User: What is the target, and where does the antibody sit on it?

Reply: It is a cupin domain-containing protein from Sphingomonadales. The site spans loops, strands and a short helical stretch, mixing charged and nonpolar side chains. Every structure and effect here is predicted, and none rests on a binding measurement.

User: The target sequence is: MARDVYDLETCPLHLGLGAQALVQPPFTGMEWYESYAARTAKDGAEGRLVTIHRFSESWDSWEMHPLGDEVVLCLSGAITLHQENADGSTSVVTLGPHEYAVNPPGTWHTADVAGEAAVLFITAGAGTEHRPRKAAEA

The starting antibody Fv is: VH: QVQLVQSGAEVKKPGSSVKVSCKASGYSFSKKFIHWVRQAPGQGLEWMGIILIKLGYIYYNQRFKGRVTITADESTSTAYMELSSLRSEDTAVYYCARLHINDYKETYWGQGTLVTVSS VL: DIVMTQTPLSLSVTPGQPASISCRSSQSLQFGRFGNLLHWYLQKPGQSPQLLIYKASNRFSGVPDRFSGSGSGTDFTLKISRVEAEDVGVYYCMQDFQLPPTFGQGTKLEIK

Numbering is sequential along each chain. What happens in the first round, with VH Lys54 to Phe and VL Phe34 to Glu?

Reply: VH Lys54, in CDR-H2, only grazes target Val5, while VL Phe34, in CDR-L1, rests against target His53. Predicted affinity is far lower, so the starting design remains the current lead. The variant cannot be placed reliably on the target. Trading a packed ring for a carboxylate at an acid-rich site may be costly, but either replacement could be responsible.

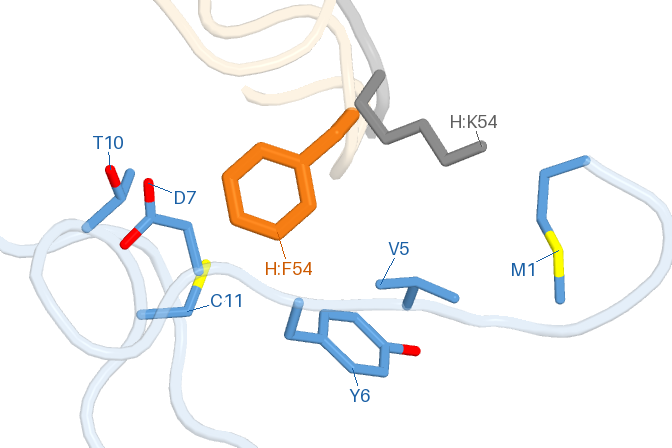
VH Lys54 to Phe is overlaid on the starting pose, with the old side chain gray, the new one orange and target residues including Val5, Tyr6 and Asp7 blue. The close-ups each come from a single predicted structure, whose polar contacts are dashed; the text follows the consensus of the predictions, so the two can differ.

User: What about VH Tyr57 to Trp?

Reply: This CDR-H2 tyrosine lies against target Pro26. Predicted affinity increases, and the variant becomes the current lead. Tryptophan keeps that contact and also reaches target Thr28, suggesting that the broader ring covers this loop better. Contacts shift elsewhere too: VL Lys55 gains a salt bridge to target Glu57, while VH Lys32 loses one to target Asp7.

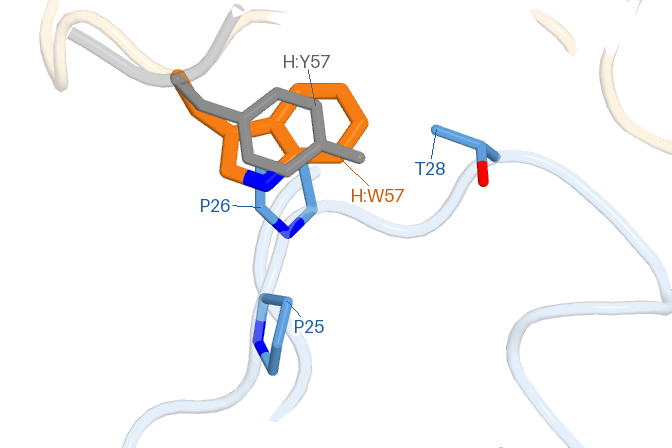
VH Tyr57 to Trp is shown with target Pro25, Pro26 and Thr28.

User: How does VH Phe33 to His fare?

Reply: In the current lead, this CDR-H1 ring touches target Thr10, Pro26 and Thr28. The replacement is strongly disfavored by the calculation and is dropped. No dependable complex emerges, but a polar imidazole plausibly suits the nonpolar face of the proline poorly.

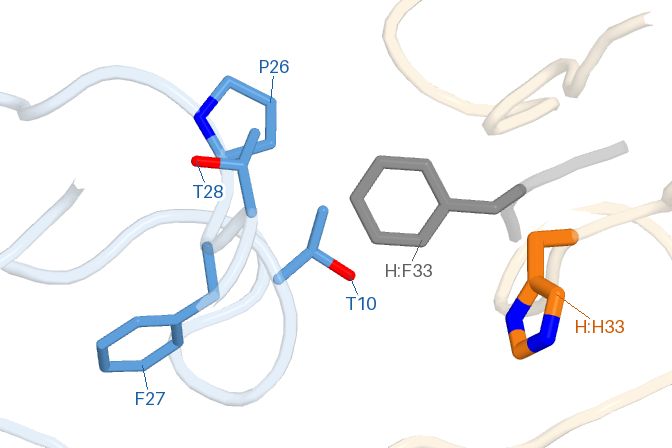
VH Phe33 to His appears beside target Thr10, Pro26, Phe27 and Thr28.

User: And VL Gly32 to His with VL Phe34 to Tyr?

Reply: Both are in CDR-L1, where the glycine backbone hydrogen-bonds to target Ser61 and the phenylalanine meets target Phe27 and His53. The pair ranks lower and is not kept. The histidine contacts target Met30 and hydrogen-bonds to target His130, but the bond to Ser61 goes. The tyrosine adds a hydrogen bond to target His53 while losing Phe27. The new polar contacts apparently do not repay these losses.

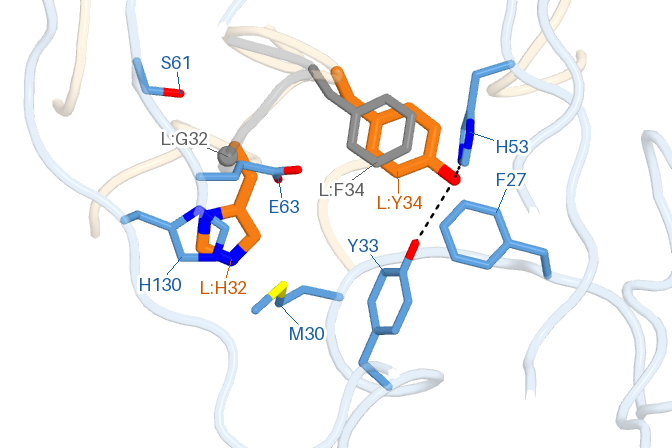
VL Gly32 to His and VL Phe34 to Tyr are shown near target Phe27, Met30, His53, Ser61 and His130.

User: What comes of VH Phe33 to Leu with VH Lys54 to Arg?

Reply: The phenylalanine sits against target Thr10, Pro26 and Thr28, and the lysine just brushes target Val5. Predicted affinity is higher, so both replacements enter the current lead. Leucine retains only target Pro26, whereas arginine lies along target Asp4 and Tyr6 and hydrogen-bonds to the Val5 backbone. VH Lys31 also gains contact with target Val5 and Tyr6, and VH Lys32 regains target Asp7. Arginine may secure this segment while leucine keeps its own position nonpolar, though neither is tested alone.

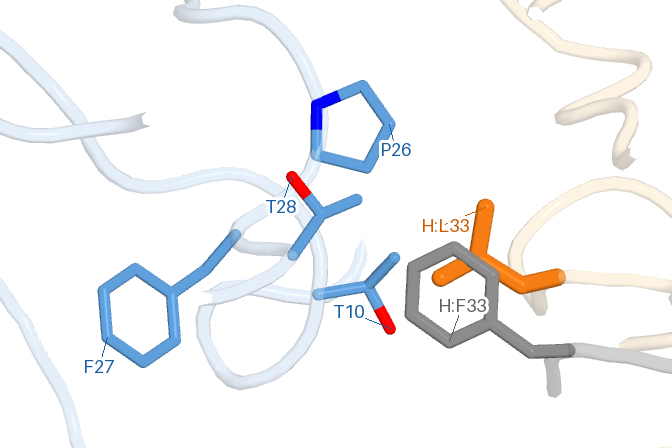
VH Phe33 to Leu is drawn with target Thr10, Pro26, Phe27 and Thr28.

User: What about VH Lys32 to His with VH Leu52 to Tyr?

Reply: The CDR-H1 lysine forms a salt bridge with target Asp7, and the CDR-H2 leucine touches target Thr10 and Pro26. The combination is computed to be unfavorable, leaving the current lead in place. Tyrosine keeps the leucine's partners and adds target Cys11, but histidine makes no lasting contact. Being shorter and mostly neutral, it is probably a poor substitute in the charge pair.

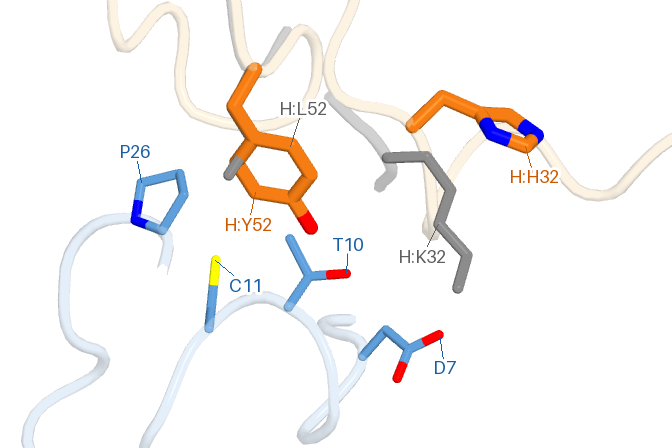
VH Leu52 to Tyr and VH Lys32 to His appear with target Asp7, Thr10, Cys11 and Pro26.

User: What does VH Asp103 to Asn do?

Reply: This CDR-H3 aspartate forms a salt bridge with target Arg54 but also lies near the negative charge of target Glu9. Predicted affinity is essentially unchanged, and aspartate stays. Asparagine still rests against target Arg54, without the salt bridge. Removing the charge may give up an attraction and a repulsion of similar size.

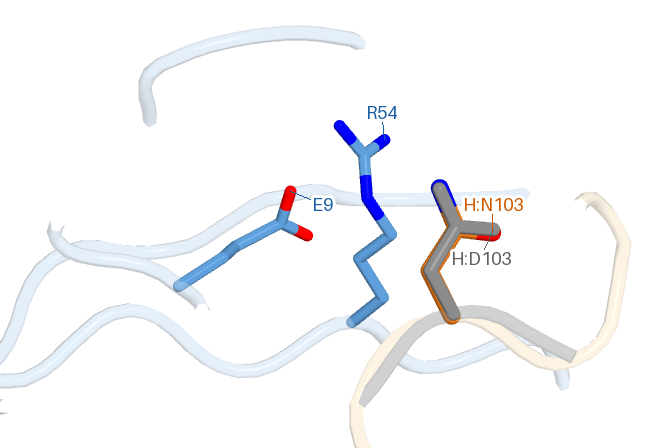
VH Asp103 to Asn is shown with target Glu9 and Arg54.

User: How about VH Lys31 to Leu with VH Arg54 to Tyr?

Reply: The CDR-H1 lysine touches target Val5 and Tyr6, and its backbone bonds to target Thr10. The arginine contacts target Asp4, Tyr6 and the Val5 backbone. Predicted affinity decreases, so neither replacement is retained. Both hydrogen bonds survive, and both new side chains touch target Val5, but neither lies against Tyr6. Losing that packing, or positive charge near an acidic stretch, could explain the result.

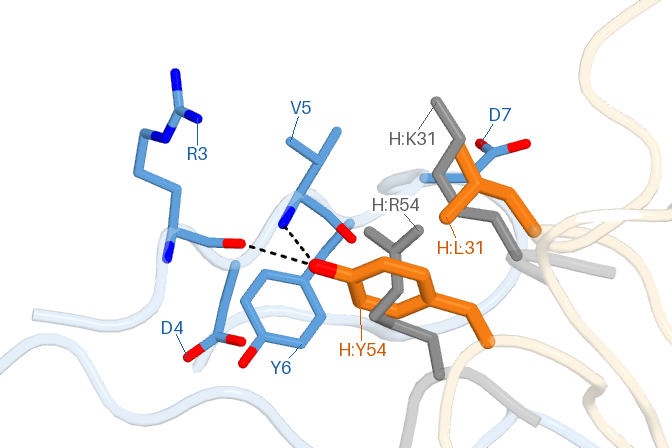
VH Arg54 to Tyr and VH Lys31 to Leu are drawn beside target Arg3 through Asp7.

User: And a round with VL Phe31 to Trp and VL Leu99 to Tyr?

Reply: The CDR-L1 phenylalanine nestles among target Phe27, Gly29, Met30 and Tyr33. The CDR-L3 leucine touches target Thr28 and Glu31, with a backbone hydrogen bond to the latter. This variant ranks lower and is set aside. Tryptophan loses target Phe27, as does VL Phe34. Tyrosine gains a backbone bond with target Thr28 but gives up Glu31. The larger rings may fit this surface less well.

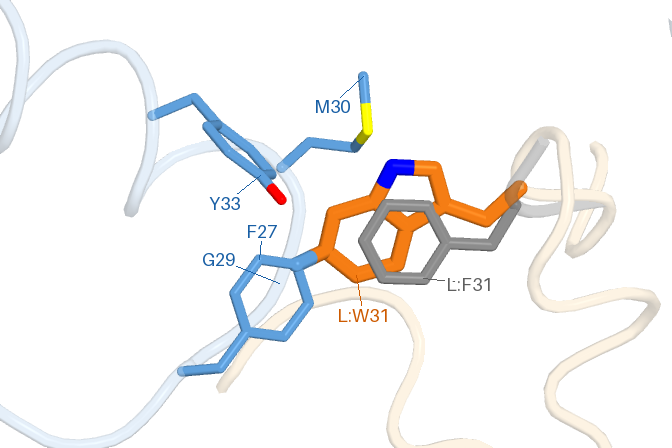
VL Phe31 to Trp appears among target Phe27, Gly29, Met30 and Tyr33.

User: What happens with VH Arg54 to Tyr and VL Phe97 to Trp?

Reply: The arginine engages target Asp4, Val5 and Tyr6, while the CDR-L3 phenylalanine meets target Met30 through packing and a bond between backbones. The pair is disfavored by the calculation, and the current lead stands. Tryptophan preserves those contacts and adds target Glu31. Tyrosine keeps target Tyr6, loses Asp4 and bonds to the backbone of Asp7 instead of Val5. Neighboring VH Leu55 loses target Cys11 and Val23, as in the other round with this tyrosine, which casts suspicion on the shared replacement without isolating it.

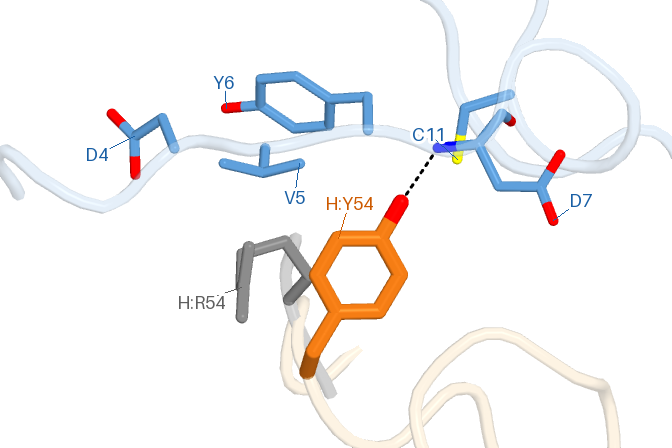
VH Arg54 to Tyr is shown with target Asp4, Val5, Tyr6, Asp7 and Cys11.

User: What about VH Leu52 to Ile with VL Phe31 to Ser?

Reply: The leucine touches target Thr10 and Pro26, and the phenylalanine spans target Phe27, Gly29, Met30 and Tyr33. Predicted affinity is lower, so both replacements are discarded. Isoleucine keeps the same partners, but serine reaches only target Met30. Elsewhere, VH Lys31 loses its packing and VH Lys32 its salt bridge. Serine is probably too small and polar for this patch, although isoleucine may also disturb its neighbors.

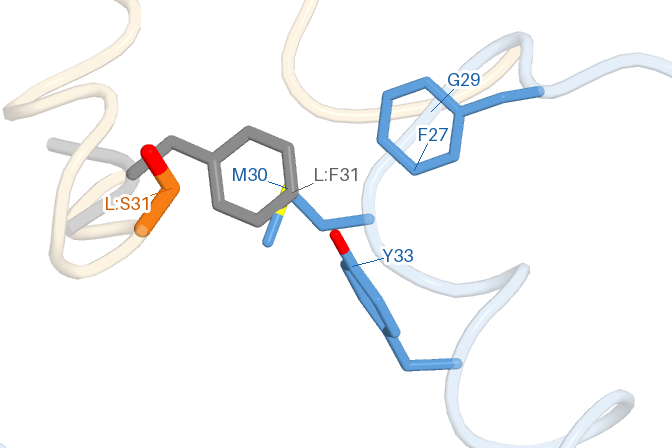
VL Phe31 to Ser is drawn with target Phe27, Gly29, Met30 and Tyr33.

User: How does VL Phe34 to Pro fare?

Reply: The ring lies against target Phe27 and His53. Predicted affinity decreases sharply, and phenylalanine stays. Proline makes only glancing contact with target His53. It removes the aromatic surface and restricts the backbone, so both lost packing and a distorted CDR-L1 are plausible causes.

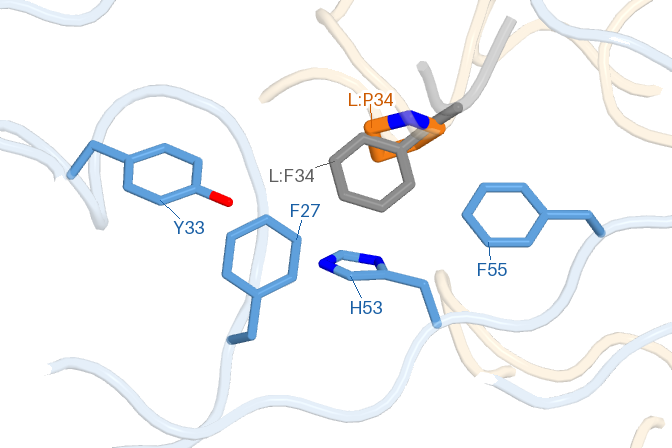
VL Phe34 to Pro appears near target Phe27, Tyr33, His53 and Phe55.

User: And VL Phe31 to Leu with VL Pro101 to Tyr?

Reply: The phenylalanine contacts target Phe27, Gly29, Met30 and Tyr33, whereas the CDR-L3 proline has no consistent partner on the target. The pair is computed to be favorable and joins the current lead. Leucine retains target Gly29 and Met30, and tyrosine hydrogen-bonds to the target Thr28 backbone. VL Arg33 and VL Asn36 also gain hydrogen bonds, to target Glu63 and Asp60 respectively. Leucine may preserve enough nonpolar contact while tyrosine bridges a gap, but their contributions cannot be separated.

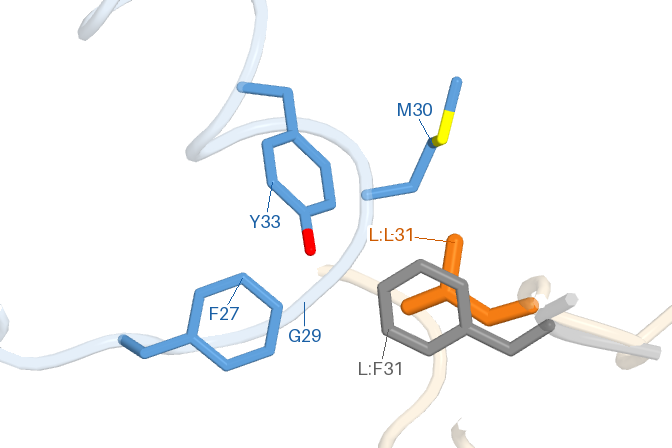
VL Phe31 to Leu is shown among target Phe27, Gly29, Met30 and Tyr33.

User: What does VL Arg33 to Asp do?

Reply: This CDR-L1 arginine lies against target His53, Phe55, Trp59 and Phe121, forms salt bridges with target Glu63 and Glu70, and hydrogen-bonds to target His65. The variant ranks far lower, so arginine is retained. No trustworthy arrangement of the complex is found. Aspartate presumably cannot span the aromatic pocket and would be repelled by its glutamates.

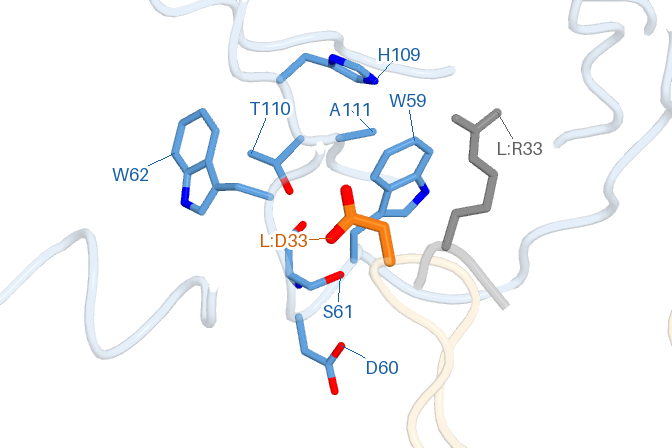
VL Arg33 to Asp is overlaid on the earlier pose, near target Trp59, Asp60, Ser61 and His109.

User: Which design ranks highest overall?

Reply: It carries VH Phe33 to Leu, VH Lys54 to Arg, VH Tyr57 to Trp, VL Phe31 to Leu and VL Pro101 to Tyr. Its predicted affinity is far higher than that of the starting design, and its interface is modelled with confidence.

Its sequence is: VH: QVQLVQSGAEVKKPGSSVKVSCKASGYSFSKKLIHWVRQAPGQGLEWMGIILIRLGWIYYNQRFKGRVTITADESTSTAYMELSSLRSEDTAVYYCARLHINDYKETYWGQGTLVTVSS VL: DIVMTQTPLSLSVTPGQPASISCRSSQSLQLGRFGNLLHWYLQKPGQSPQLLIYKASNRFSGVPDRFSGSGSGTDFTLKISRVEAEDVGVYYCMQDFQLPYTFGQGTKLEIK

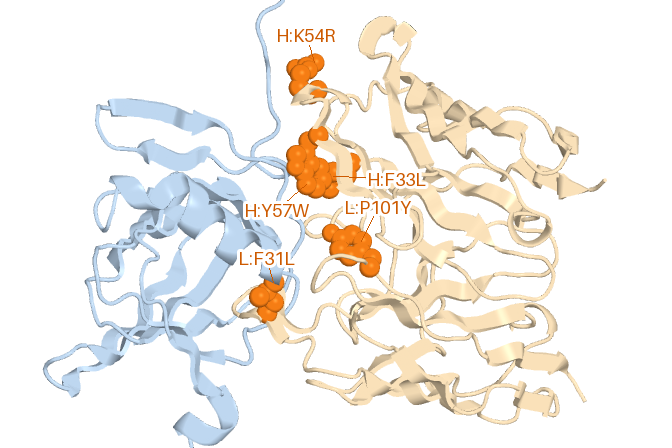
The whole final complex shows the target in pale blue and the binder in pale orange, with side chains that differ from the start as orange spheres.

User: What does this target want from a binder?

Reply: The predictions favor VL Arg33 in the target's acidic, aromatic pocket and VL Phe34 against target Phe27 and His53. Around target Pro26 they favor nonpolar side chains, with a broad ring at VH position 57 and leucine or phenylalanine at VH position 33.

Evidence from paired replacements is less direct. It supports VH Lys31, Lys32 and Arg54 along the target's acidic N-terminal stretch, a medium-sized hydrophobic residue at VL position 31 beside target Met30, and VL Tyr101 reaching the target Thr28 backbone.

The calculation argues most clearly against a negative charge at VL position 33, proline at VL position 34 and histidine at VH position 33. It also tends to disfavor larger rings that gain a contact at the expense of existing ones.